Researcher: The target is the molybdopterin synthase sulfur carrier subunit from Gammaproteobacteria.

Target sequence: MIRVFLPSQLDDYTDRVRELEMELSAEEGKLLVLADVIAELERRYKGVAFRIVDEHGNIRRHIAMFVGDTMVRTLDAPLTGNSRVQIVGALSGG

Starting minibinder: GISRRRARVTRRALRILFRDLPRFGRAVRSLSRRFARAERRSPRAAQRVFRRILLLLEFVNELEPDLIADEIRQLQ

Modeller: All structures and binding changes here are computed from predicted interfaces, not measured.

Researcher: What does Arg34→Gln, in the binder's second helix, do?

Modeller: It is predicted to weaken binding. Arg34 forms a salt bridge with the target's Asp69, and with glutamine the complex cannot be modelled confidently. The positive charge probably matters.

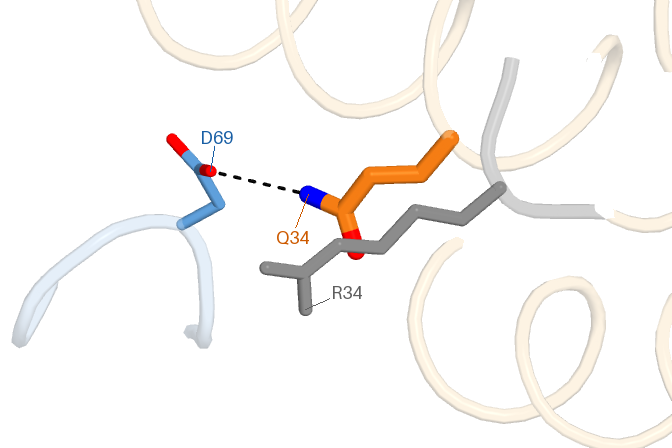
Arg34→Gln beside target Asp69, with the old side chain gray, the new one orange and target residues blue. Each close-up shows one of several predicted models, with close polar atoms joined by dashes; the text follows the consensus of the predictions, so the two can differ.

Researcher: And Leu55→Phe, in the third helix?

Modeller: This design comes out behind in the prediction. Leu55 only grazes the target's Met71 and Arg73, and the variant has no reliable placement, so the contacts offer little explanation.

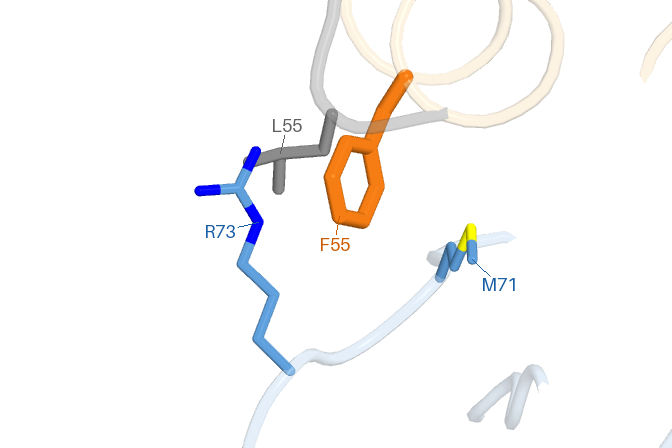
Leu55→Phe near target Met71 and Arg73.

Researcher: What about Arg23→Thr together with Phe59→Gln?

Modeller: Predicted binding is weaker, with no trustworthy pose. Arg23 originally rests on the target's Val88 and hydrogen-bonds to its Ala90 backbone, while Phe59 covers its Ile63, Ala64 and Met71. Either mutation could be responsible.

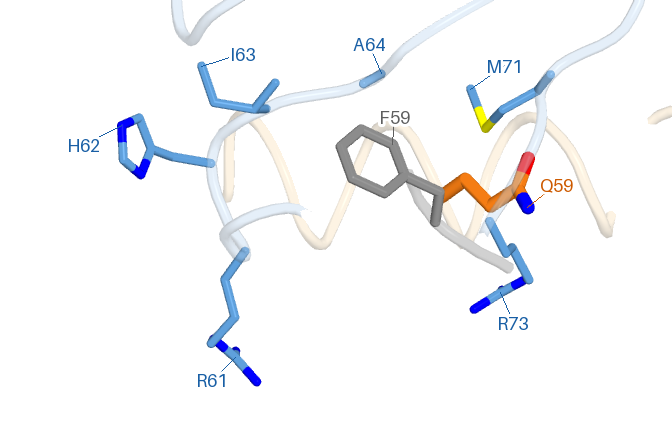
Phe59→Gln with target residues including Ile63, Ala64 and Met71.

Researcher: How does Leu55→Pro fare?

Modeller: It is predicted to boost binding greatly, making this design the incumbent, on which further mutations are built. Proline skims the target's Met71 and Arg73 just as leucine does, so contacts don't explain the gain. Proline can bend a helix and might adjust the fit, but that is conjecture.

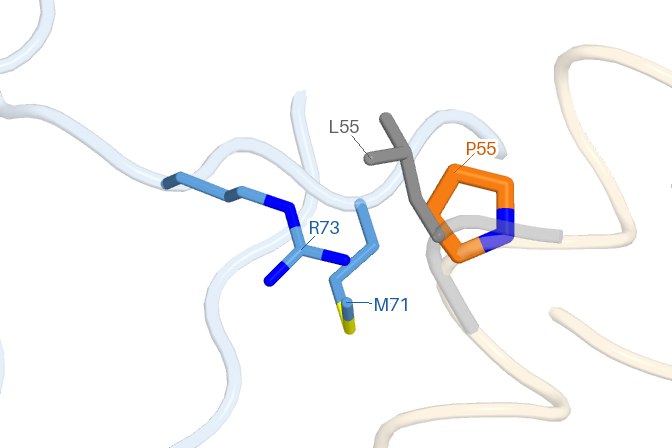
Leu55→Pro near target Met71 and Arg73.

Researcher: What happens with Phe24→His and Ala27→Met, both in the second helix?

Modeller: The design is expected to be a much weaker binder. In the incumbent, both positions lie against the target's Phe66, and Phe24 also reaches its Ala64 and Val88. The variant finds no convincing pose. A more polar ring or a longer neighbour could upset the packing on these hydrophobic strand residues.

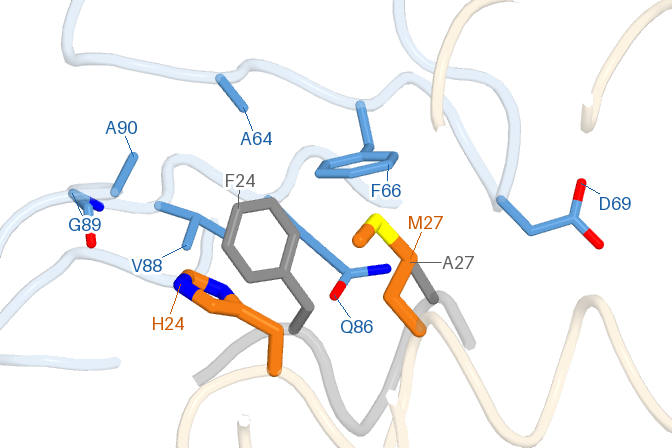
Phe24→His and Ala27→Met laid onto the earlier pose, near target Ala64, Phe66 and Val88.

Researcher: And Pro55→Met?

Modeller: That is predicted to diminish binding, so proline stays. Methionine makes fuller contact with the target's Met71 than proline does, a reminder that added contact need not improve a design.

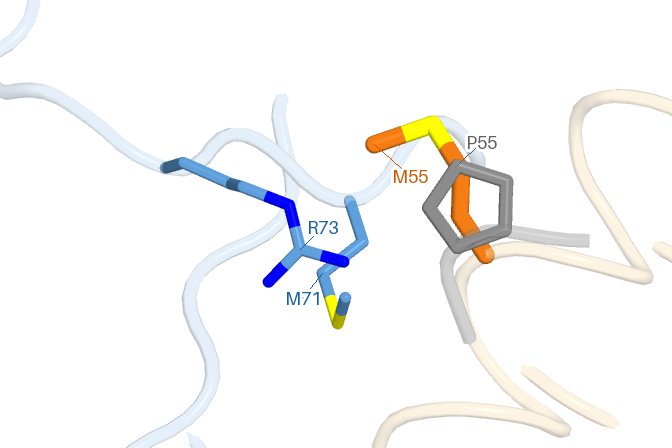
Pro55→Met beside target Met71 and Arg73.

Researcher: What about Leu63→Gln, at the end of the third helix?

Modeller: Predicted binding is stronger, and the mutation is kept. Leucine leans on the target's His62, whereas glutamine hydrogen-bonds to its Arg61 backbone and rests against its Ala90. An amide seems to suit these loops, where backbone groups are available as partners.

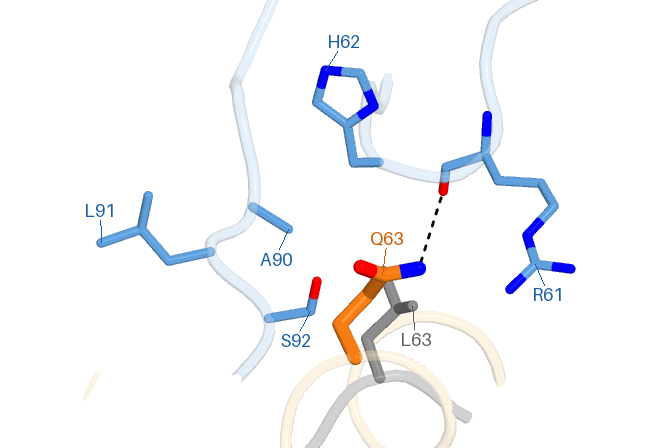
Leu63→Gln with target residues including Arg61, His62 and Ala90.

Researcher: How about Arg26→Thr with Arg52→Asn?

Modeller: Predicted binding is essentially unchanged, and the incumbent stands. In the second helix, Thr26 keeps arginine's contact with the target's Gln86 but loses its Phe5. In the third, residue 52 remains marginal near the target's Thr70. The binder's Arg23 gains packing against target Ala90, perhaps compensating.

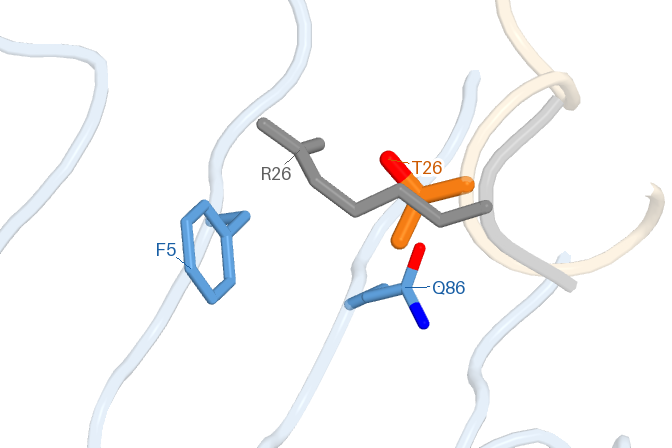
Arg26→Thr beside target Phe5 and Gln86.

Researcher: What do Gln63→Arg and Glu64→Leu do together?

Modeller: They come out far behind in the prediction, without a dependable pose. The pair replaces the glutamine bonded to the target's Arg61 backbone and a loop glutamate that just brushes its Leu91. Losing that hydrogen bond may contribute, but neither mutation is isolated.

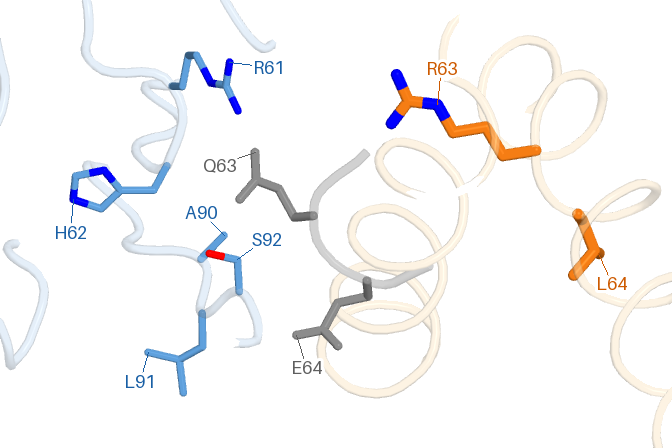
Gln63→Arg and Glu64→Leu laid onto the earlier pose, near target Arg61, Ala90 and Leu91.

Researcher: And Arg23→Gln, in the second helix?

Modeller: It is predicted to strengthen binding and joins the incumbent. Glutamine preserves the packing against the target's Val88 but drops arginine's hydrogen bond to its Gly89 backbone. These contacts leave the gain unexplained.

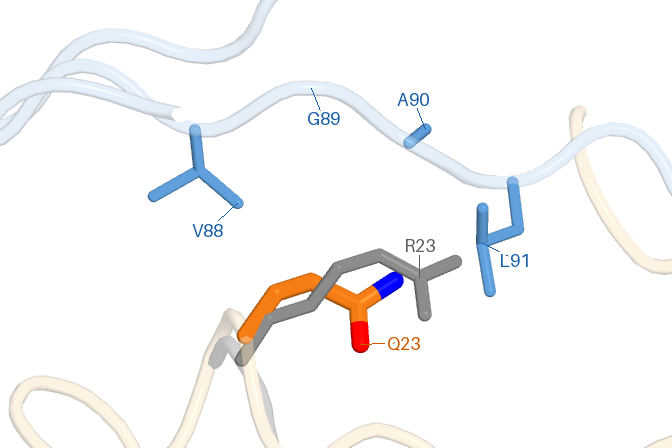
Arg23→Gln beside target Val88, Gly89, Ala90 and Leu91.

Researcher: What does Phe24→His do alone?

Modeller: Predicted binding is far weaker. Phenylalanine sits against the target's Phe66 and Val88, and with histidine the binder's placement becomes uncertain. This mutation is thus damaging even without Ala27→Met, probably because the patch needs a nonpolar partner.

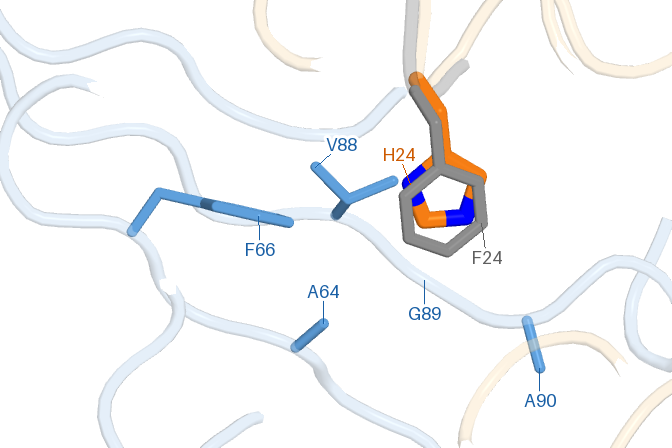
Phe24→His with target residues including Phe66 and Val88.

Researcher: And Phe59→Ile, in the third helix?

Modeller: It is predicted to weaken binding sharply. The ring spans the target's Ile63, Ala64, Met71 and Ala90, and no credible complex emerges with isoleucine. Hydrophobicity alone seems insufficient, as a smaller, branched side chain may not cover that surface.

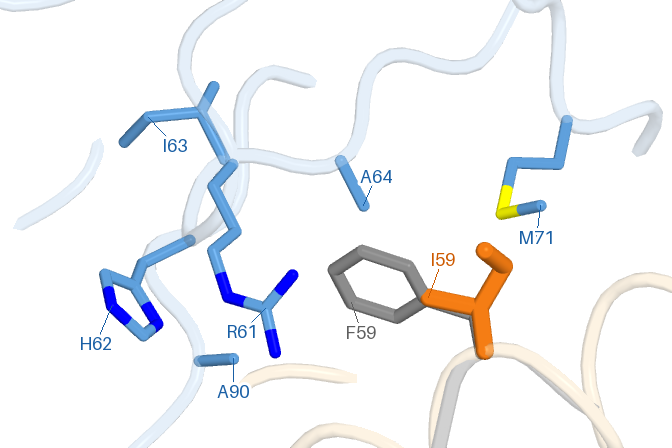
Phe59→Ile laid onto the earlier pose, near target Ile63, Ala64, Met71 and Ala90.

Researcher: How does Ser30→Gln, in the second helix, compare?

Modeller: This design is expected to be a weaker binder. Serine nestles against the target's Asp69 and hydrogen-bonds to it, while glutamine only skims its Gly68, Asp69, Arg84 and Gln86. The longer side chain probably overshoots that bond.

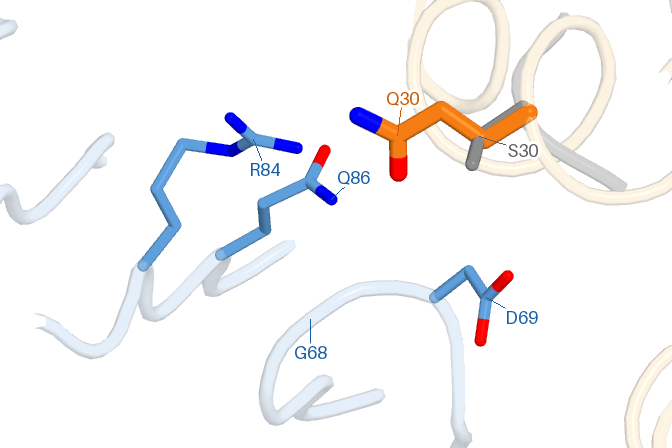
Ser30→Gln near target Gly68, Asp69, Arg84 and Gln86.

Researcher: What about Arg26→Ser with Leu56→Phe?

Modeller: The pair is predicted to diminish binding greatly. Residue 26 exchanges packing on the target's Phe5 and Gln86 for a hydrogen bond to its Arg84. In the third helix, Phe56 retains target Phe66 and adds Met71, while the binder's Gln23 loses target Val88. Lost packing or crowding by the new ring could each be the cause.

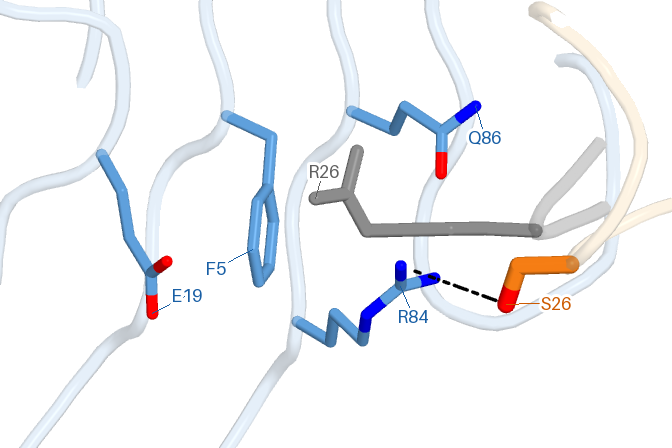
Arg26→Ser near target Phe5, Glu19, Arg84 and Gln86.

Researcher: And Arg26→Trp with Pro55→Trp?

Modeller: This design comes out behind in the prediction. Trp26 leaves the target's Phe5 and Gln86 for its Gly68, Asp69 and Arg84, and Trp55 settles against its Arg73. Other contacts appear, but the binder's Phe59 loses target Ala90. The bulky rings may shift the interface, though their effects cannot be separated.

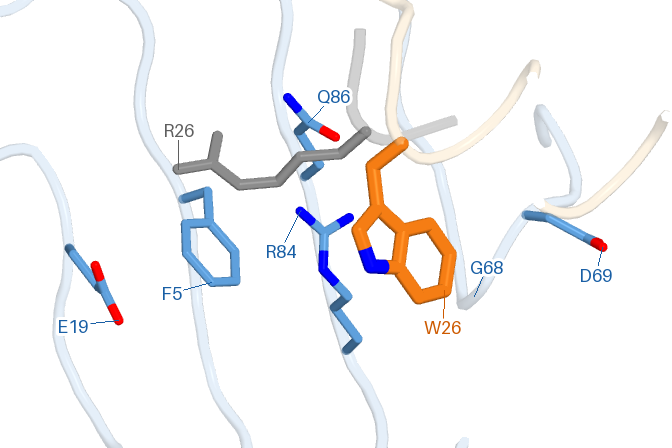
Arg26→Trp with target residues including Phe5, Gly68, Asp69, Arg84 and Gln86.

Researcher: What comes of Ala27→Ile with Leu56→Val?

Modeller: The design is expected to be a stronger binder, and both mutations carry forward. Both positions still touch the target's Phe66, Ile27 also reaches its Gln86, and the binder's Arg52 gains a salt bridge to target Asp69. Enlarging one side chain while trimming the other may seat the two helices better.

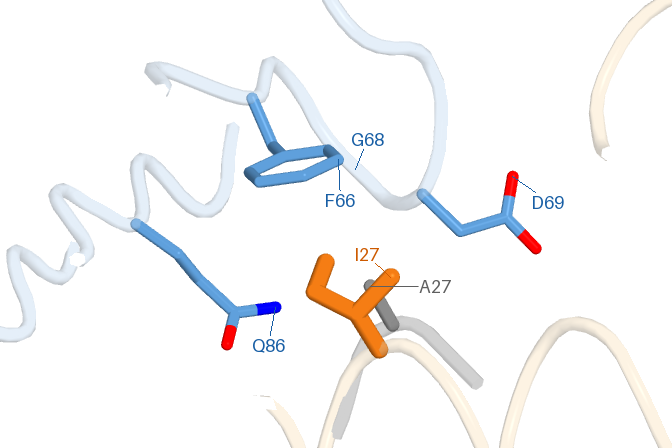
Ala27→Ile beside target Phe66, Gly68, Asp69 and Gln86.

Researcher: And Arg52→Leu with Glu64→Tyr?

Modeller: This design comes out ahead in the prediction and becomes the incumbent. Leu52 gives up the salt bridge to lie against the target's Thr70. Where glutamate hardly makes contact, Tyr64 rests on the target's Ala90 and hydrogen-bonds to its Leu91 backbone. Some packing elsewhere is lost, including binder Phe24 against target Phe66. The gains apparently outweigh this, though neither mutation can take sole credit.

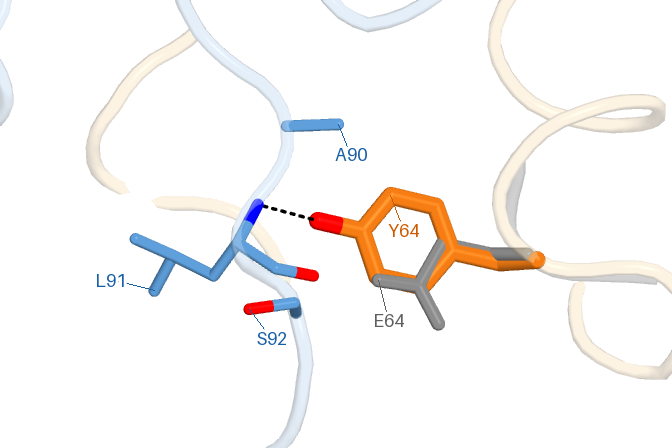
Glu64→Tyr beside target Ala90, Leu91 and Ser92.

Researcher: Which design is best overall?

Modeller: The incumbent, carrying Arg23→Gln, Ala27→Ile, Arg52→Leu, Leu55→Pro, Leu56→Val, Leu63→Gln and Glu64→Tyr. Its predicted binding is far stronger than the starting design's, and its interface is modelled with confidence.

Final sequence: GISRRRARVTRRALRILFRDLPQFGRIVRSLSRRFARAERRSPRAAQRVFRLILPVLEFVNEQYPDLIADEIRQLQ

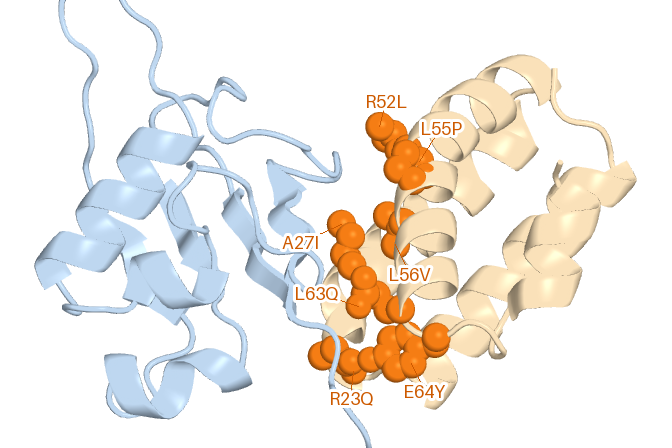
The final complex, with the target pale blue, the binder pale orange and side chains that differ from the start as orange spheres.

Researcher: So what does this target want from a binder?

Modeller: The predictions favor a hydrophobic centre over the target's strands. The binder's Phe24 covers target Val88, and its Phe59 covers target His62, Ile63, Ala64 and Met71. Aliphatic Ile27 and Val56, favored as a pair, meet the target's Phe66.

Around that centre, they favor a short hydrogen-bonding Ser30 and a positive Arg34 facing the target's Asp69, and Gln63 reaching its Arg61 backbone. The binder's Tyr64 and Leu52, supported only jointly, engage the target's loops, while its Arg26 lies along target Phe5 and Gln86. Gln23 and Pro55 are also preferred in the binder, for reasons the contacts don't reveal.

The predictions argue against histidine at binder position 24, isoleucine at 59, glutamine at 30 or 34, and large side chains in place of Pro55, even when they add contact.